# Recognizing a helix and loop on mycothiol acetyltransferase

A protein surface rich in alanine and glycine gives a binder few large side chains to grip. This site on an actinomycete mycothiol acetyltransferase combined an alanine-rich helical face, bordered by arginines, with a neighboring glycine-rich loop. The problem was to cover a shallow nonpolar patch while accommodating positive charge and exposed backbone.

Target sequence: MSADLTFRQPHENDHARVLAALGPWWGGLKGEAGAKERALLVPRLYFQHFTTTSRLAERPDGTLAAFLIGFVSQTDPDTAYIHFVGVDPELHGQGIGRSLYEWFFGQVRGSGVRRVKCITSPQNTASRAYHARLGFEVSDVLPDYDGPGLDRVAFSRGIAA

Starting 63-residue minibinder: SKKNKKLFVFIRVYKKNGKIYVKLALYDKDRDKLIKLIIKADDEESVKEIISQFMDFVDDYDN

In silico complex, binder last:
């Protein structure tokens, strides 16, 4: 495992640490307003109720290196969902995101999950390329998925029992 | 990327019906694997960002 990272289950107080990363890990995109928009995707409830299917990575000095937030669908228990993933840009190129996805596949397989799904914006080129590399099938652009003008691309991948 | 000499990258920007599209492909010769994307860009700055993200992916492909 590169960079001597420690991987663990999140606790509720990790929410603030993830929020603090939403500005700098996205290069300050759209300033503080952009960081606040991203924060709306990661409410505290994920650090209260979905921690057994989520994962953090930390450096030896305890600083946050990466995270994945996911869960098993209540509506379709054959499906698990990856909600949000972040990797510190200083650690890009070391396979950390890939290892988080592979951990998640293993974690949910034991619950009878057969398929993993996630979404991204149509212009998130890195996400679309990485999901293709990881064997996800990708949808056409889905117009107005999250409301008017909020188009998405959906990913779906089978996982072996 | 210089780490993966058997990777072939293709990038084309084109217009269709007044909209800008970026076609991106990576062919991994060793694995015989093709990754292909067509992405609609909102403007010229979006084209640069799309290409930049794809090249970051290429550099990180084997990790």
């Amino acid at each position: 495992m590169s960079a001597d990272l420690t991987f663990r289950q999140p606790h509720e107080n990790d929410h603030a640490r993830v929020l603090a990363a939403l500005g700098p890990w996205w290069g300050g995109l759209k300033g503080e307003a952009g960081a606040k928009e991203r924060a709306l995707l990661v409410p505290r409830l994920y650090f209260q109720h979905f921690t057994t299917t989520s994962r953090l990575a930390e450096r030896p000095d305890g600083t946050l290196a990466a995270f994945l937030i996911g869960f098993v669908s209540q509506t379709d228990p054959d499906t698990a969902y990856i909600h949000f993933v972040g990797v510190d840009p200083e650690l890009h190129g070391q396979g950390i995101g890939r290892s988080l996805y592979e951990w998640f596949f293993g974690q949910v397989r034991g619950s009878g999950v057969r398929r993993v799904k996630c979404i991204t914006s149509p212009q998130n080129t890195a996400s679309r390329a990485y999901h293709a590399r990881l064997g996800f099938e990708v949808s056409d652009v889905l117009p107005d998925y999250d409301g008017p003008g909020l188009d998405r691309v959906a990913f779906s991948r089978g996982i072996a029992a | 990327s210089k780490k993966n000499k058997k990777l072939f990258v293709f990038i084309r920007v084109y217009k269709k019906n007044g909209k800008i599209y970026v076609k991106l492909a990576l062919y991994d010769k060793d694995r015989d694997k093709l990754i292909k994307l067509i992405i609609k860009a909102d403007d010229e700055e979006s084209v640069k960002e799309i290409i930049s993200q794809f090249m970051d992916f290429v550099d990180d492909y084997d990790n």

All structures and effects on binding described here came from computational prediction, with no laboratory measurement behind them.

At the start, the binder's third strand and its helix lay against the target's Q123–R133 stretch, and its C-terminal end reached target G93 and Q94. Each design was made from, and compared with, the best design so far. Substituted residues always belong to the binder.

## 1. A41F + F57Y

Binder A41, in a loop, only grazed target Q123, while F57, on the helix, rested against target A129, Y130 and R133. The design ranked far lower, and no reliable binding pose emerged. A new hydroxyl may have been hard to accommodate on the nonpolar patch, but the added bulk at position 41 could also have been responsible.

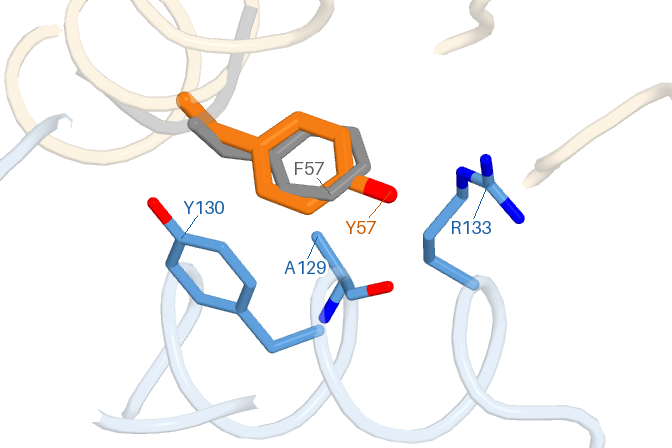
F57Y is overlaid on the earlier pose near target A129, Y130 and R133, with the old side chain gray, the new one orange and target residues blue. These views use one predicted model apiece and draw its polar contacts as dashes; the text counts only contacts that most of the models share.

## 2. K40Q + F57Y

The same change at F57 was paired with one at K40, a third-strand residue hydrogen-bonded through backbone to target Q123. This combination was predicted to be very harmful, again leaving the pose uncertain. Suspicion fell on the shared tyrosine, although it was never tested alone.

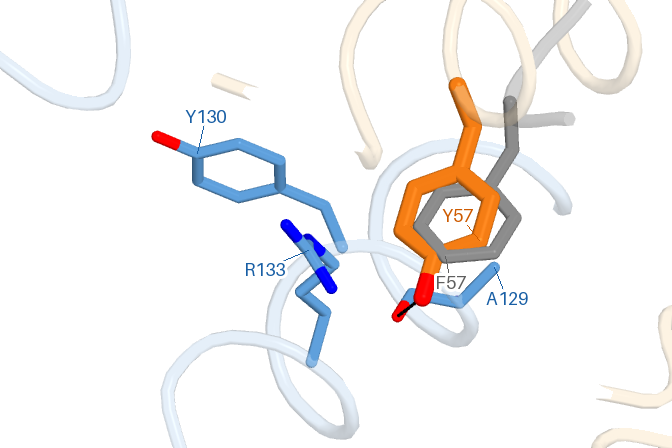
F57Y is shown beside target A129, Y130 and R133.

## 3. I39V + D60N + N63D

Binder I39, on the third strand, touched target Q123, T125 and R128. D60, at the end of the helix, and the terminal N63 both hydrogen-bonded to the backbone of target G93, and N63 also touched Q94.

The design ranked higher, and all three substitutions were carried forward. V39 retained only the Q123 contact, N60 lay against target H92 and G93, and D63 touched G93 and formed a backbone hydrogen bond with target R98. Binder L24 and L37 replaced I50 and Q53 in packing against target T125. Moving the carboxylate to position 63 may have suited the start of the target's I96–R98 helix, since the free NH groups at a helix's N-terminus attract anions. The individual contributions remained unresolved.

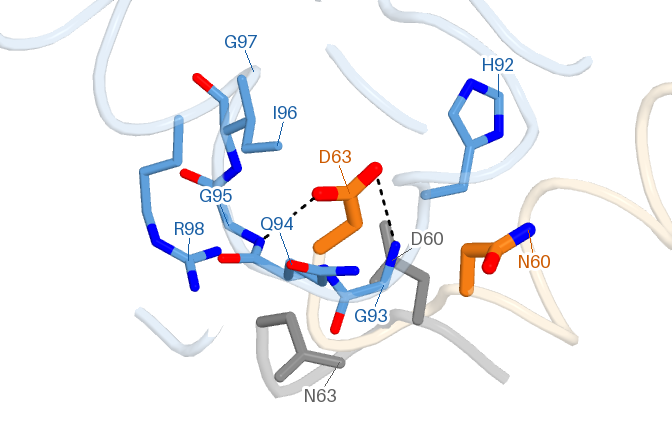
N63D and D60N are shown along the target segment from H92 to R98.

## 4. L37K + Y61D

Binder L37, on the third strand, covered target T125 and R128, and Y61, in the tail, leaned on target R133. With both replaced, the design ranked much lower and had no dependable pose. Lysine would have brought positive charge near R128, and aspartate, despite complementing R133 in charge, lacked a ring to lay against it. Either change might have disrupted the fit.

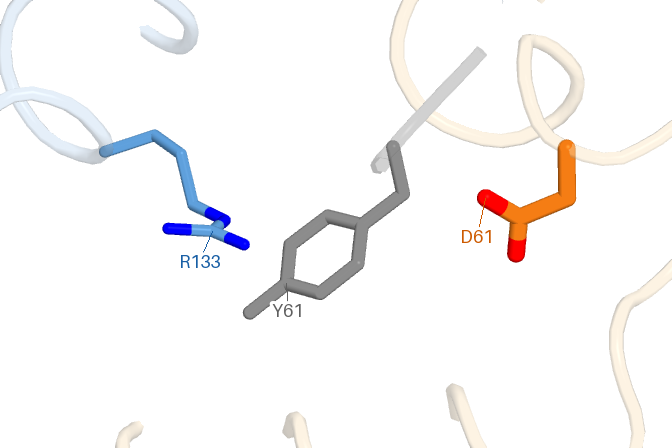
Y61D is overlaid on the earlier pose next to target R133.

## 5. K6R + L26V

Neither K6, in a binder loop, nor L26, on the second strand, had a consistent target contact. The pair was predicted to be helpful and became part of the best design so far.

V26 stayed out of the interface, and R6 came near target R133, a pairing of like charges that offered no obvious benefit. Binder D62, however, gained a salt bridge to R133. The improvement may have come indirectly, through a shift in the binder's tail.

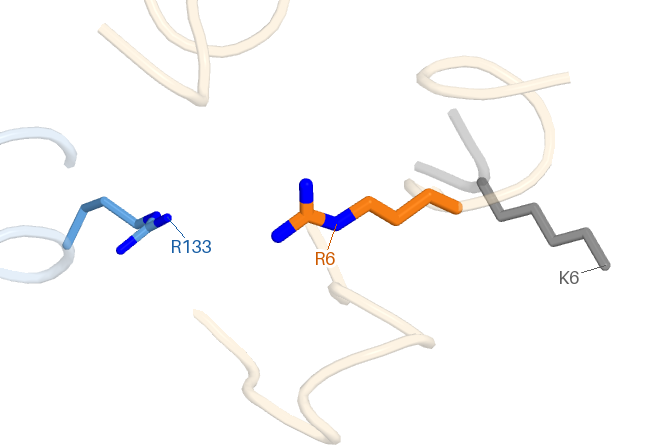
K6R is shown with target R133.

## 6. I35W + E49N

Binder I35, on the third strand, sat against target A129, A132 and R133, while E49, on the helix, barely reached target L29. The design fell far lower in rank.

N49 remained marginal, but W35 now contacted target R128 and A129, leaving A132 and R133. Binder L37 lost its packing on T125, and F54 lost its packing on A129. The indole was probably too large for this shallow face and displaced its neighbors, though a role for E49N could not be excluded.

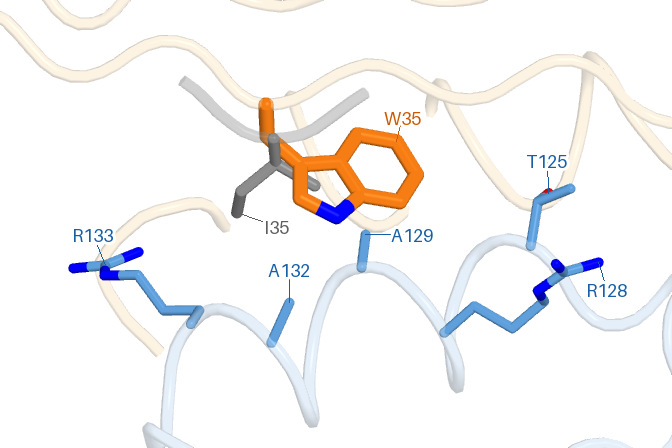
I35W is shown among target T125, R128, A129, A132 and R133.

## 7. Q53Y + Y61I

Binder Q53, on the helix, hydrogen-bonded to the backbone of target T125 and touched A126, while Y61 lay on target R133. Together the substitutions were predicted to be strongly harmful.

Y53 reached target L29 and A126 but lacked the hydrogen bond, and I61 hardly met R133. Binder L24 and I35 also lost contacts with target T125 and A132, respectively. Giving up both an amide bonded to backbone and a flat ring against arginine plausibly outweighed the new packing.

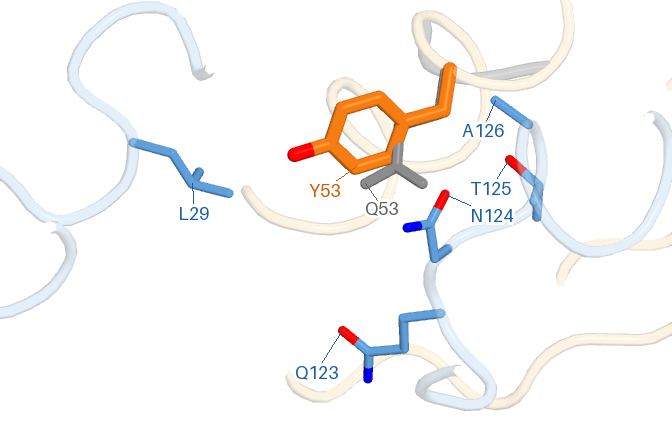
Q53Y is shown near target L29 and Q123–A126.

## 8. V39W + E49H

Binder V39 rested on target Q123, and E49 just brushed target L29. The resulting design ranked far lower, with no trustworthy pose to inspect. Position 39 had accommodated isoleucine and valine, so tryptophan may have exceeded the available room, but the histidine's effect was not separable.

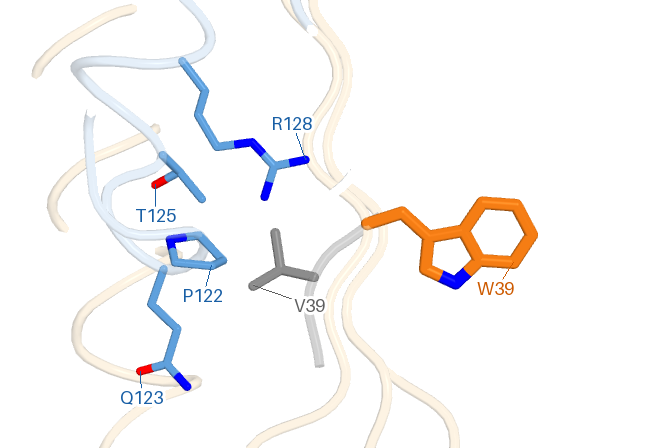
V39W is overlaid on the earlier pose near target P122, Q123, T125 and R128.

## 9. S46T + E49R + Y61M

On the binder helix, S46 and E49 made only glancing contact with target Q123 and L29, respectively, while Y61 packed against target R133. This design ranked lower.

T46 now touched Q123, R49 hydrogen-bonded to it, and M61 packed on R133 and formed a backbone hydrogen bond with it. Elsewhere, binder D42 lost its hydrogen bond to Q123, N60 lost one to the target G93 backbone, and the D62 salt bridge disappeared. The new interactions seemed to have come at the expense of more useful ones.

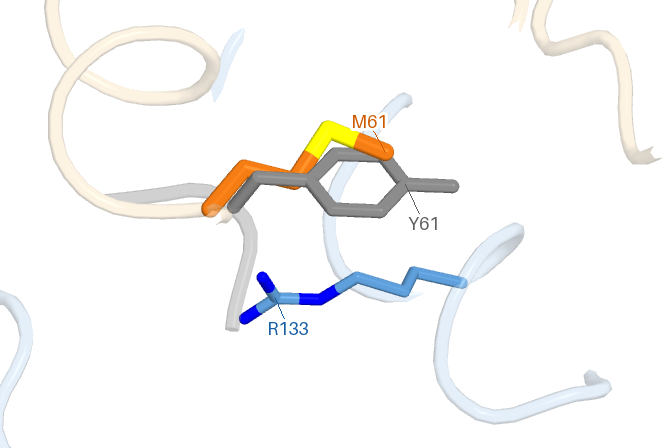
Y61M is shown against target R133.

## 10. R31W + F57L + D63Q

Binder R31, in a loop, sat near the like charge of target R133, and F57 covered target A129, Y130 and R133. D63 by now hydrogen-bonded to the backbone of target G93, G95 and I96. The prediction was that the set would be very harmful, and it gave no convincing pose. Losing the ring at position 57 or the side-chain charge at 63 could each have mattered, as could the bulky tryptophan.

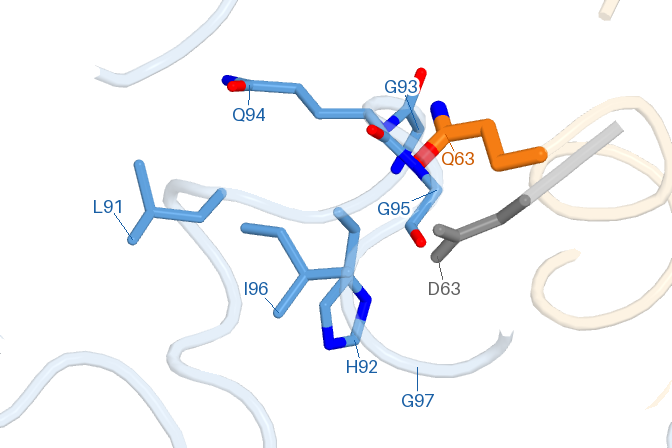
D63Q is overlaid on the earlier pose beside target L91–G97.

## 11. L24F + R31E

Binder L24, on the second strand, touched target T125, and R31 still faced target R133. The design ranked lower, even though E31 turned that repulsion into a salt bridge.

F24 kept the T125 contact, while the binder's third strand gained contacts with target T125, R128 and A129. The contacts did not explain the decline, although the larger ring may have strained the binder's own packing.

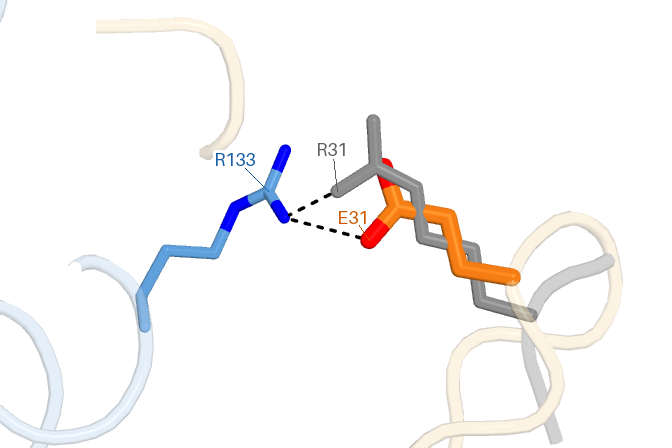
R31E is shown with target R133.

## 12. R31E + E49D

The charge reversal near target R133 was next combined with a shortening of binder E49, which had scarcely touched target L29. The design ranked higher, and both substitutions were kept.

E31 again formed the salt bridge, and D49 had no lasting target contact. Binder Q53 gained a hydrogen bond to the target Q123 backbone, and Y61 gained a backbone hydrogen bond with R133. Charge complementarity was a plausible reason for the gain. Because R31E also appeared in design 11, the opposite outcomes pointed to a cost from L24F, a benefit from E49D, or both.

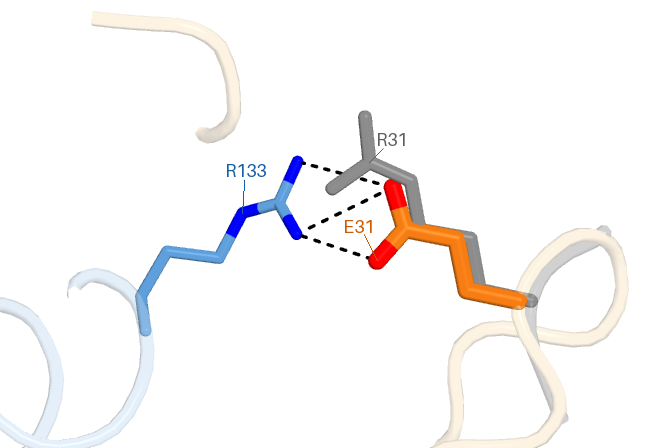
R31E is shown facing target R133.

## 13. L37F + Y61E

Binder L37 lay on target T125 and R128, and Y61 met target R133 through both packing and a backbone hydrogen bond. Replacing them was predicted to be markedly harmful.

F37 shifted from T125 toward A129, and E61 kept only the hydrogen bond. Binder E31 lost its salt bridge, I35 lost its packing on R133, and Q53 lost its bond to target Q123. As in design 4, an acid at position 61 accompanied a steep fall, suggesting that R133 needed packing as well as countercharge. Both designs also altered L37, however.

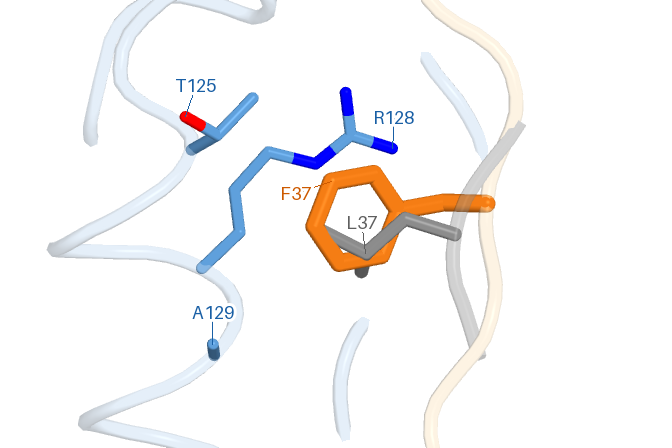
L37F is shown near target T125, R128 and A129.

## 14. L34E + S46Q

Neither L34, on the binder's third strand, nor S46, on its helix, held a steady target contact at this stage. The design ranked about level and was not retained.

Q46 reached target Q123, while E34 stayed clear of the target. Binder I50 exchanged its Q123 packing for T125, and L24 lost T125. These and other rearrangements apparently balanced out.

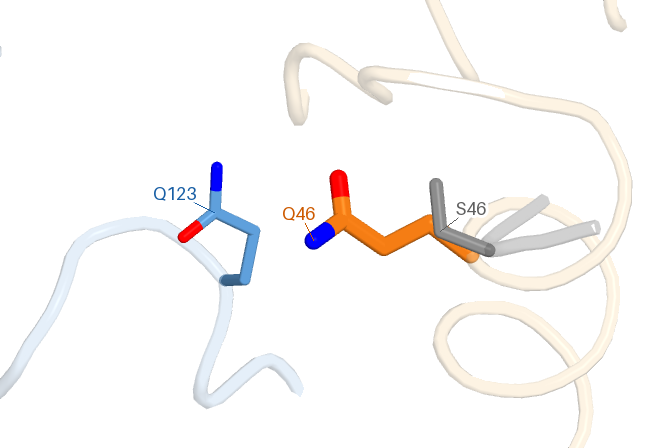
S46Q is shown beside target Q123.

## 15. F8N + L34E

Binder F8, on the first strand, lay outside the interface, as did L34. The substitutions were predicted to be harmless but brought no advantage, and were set aside. Neither new residue engaged the target, which probably explained the tolerance, although binder Q53 picked up a contact with target N124.

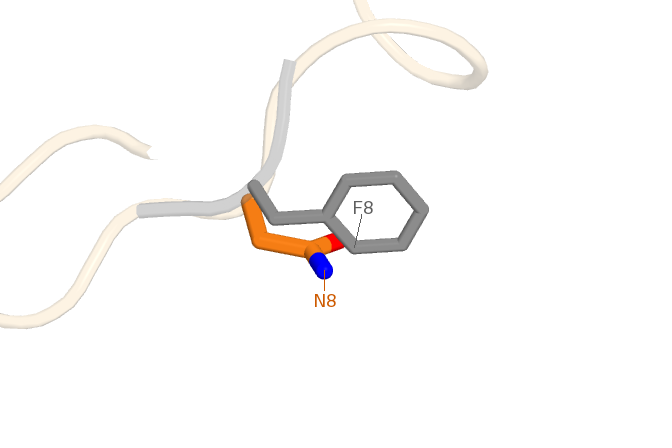
F8N is shown with no target residue close enough to draw.

## 16. F10K + N17G + D56S

Binder F10 on the first strand, N17 in a loop and D56 on the helix all lacked regular target contacts. The rank was essentially unchanged, so the best design so far stood. The replacements also stayed off the target, and small gains at target N124 and R98 seemed to offset losses at T125 and R133.

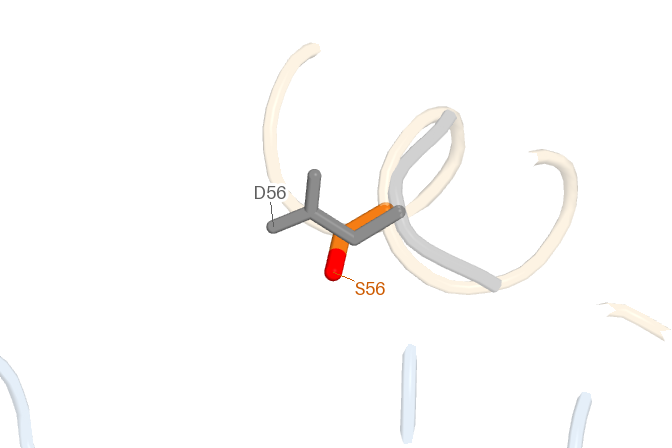
D56S is shown with no target residue within drawing range.

## 17. K3L + D30E

K3 and D30 occupied binder loops and made no persistent contact with the target. These changes, too, were predicted to be harmless without being helpful, and were not kept. Both positions remained outside the interface, consistent with the lack of effect.

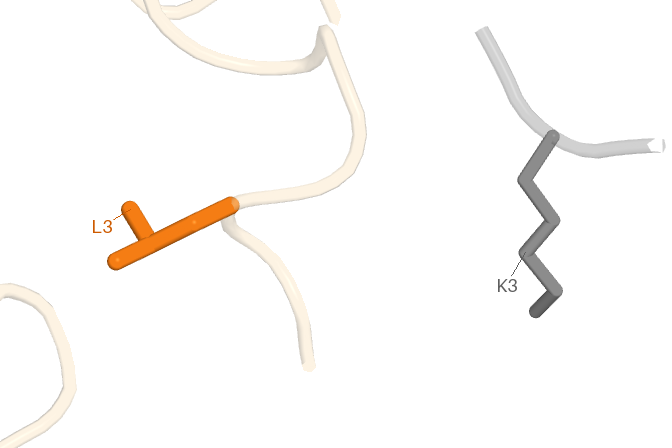
K3L is shown with the old binder overlaid on the new pose and no target residue near enough to draw.

## What the target asked of a binder

Design 12 was the best overall. It carried K6R + L26V + R31E + I39V + E49D + D60N + N63D, ranked far higher than the start and had a confidently predicted interface.

Final binder sequence: SKKNKRLFVFIRVYKKNGKIYVKLAVYDKDEDKLIKLIVKADDEESVKDIISQFMDFVDNYDD

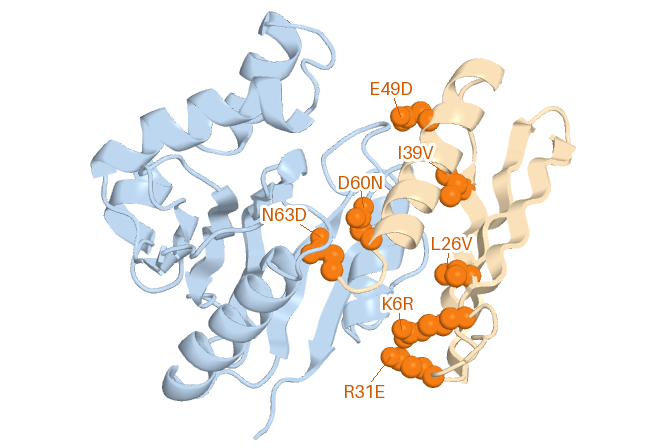
The final complex is shown with the target pale blue, the binder pale orange and side chains that differ from the start as orange spheres.

The predictions favored a close-fitting nonpolar surface over the target's T125–R133 helix. Binder L24, I35 and L37 supplied medium-sized aliphatic side chains, F54 and F57 supplied phenyl rings, and V39 and I50 packed against target Q123. The backbone of Q123 also paired with the amide of binder Q53.

Around this core, the predictions favored acids at particular places: binder E31 and D62 beside target R133, and D63 against the target's G93–I96 backbone, with N60 packing nearby. They also favored keeping binder Y61 against R133, since every design that replaced it ranked lower.

The changes to avoid, on this computed evidence, were large aromatics at binder positions 24, 35, 37, 39 and 53, lysine at 37, replacement of F57 or Y61, and loss of the acid at 63. Each was tested only alongside other substitutions, so these remained inferences. Positions outside the interface, such as 3, 8, 10, 17, 30, 34 and 56, tolerated the changes tried but offered no predicted gain.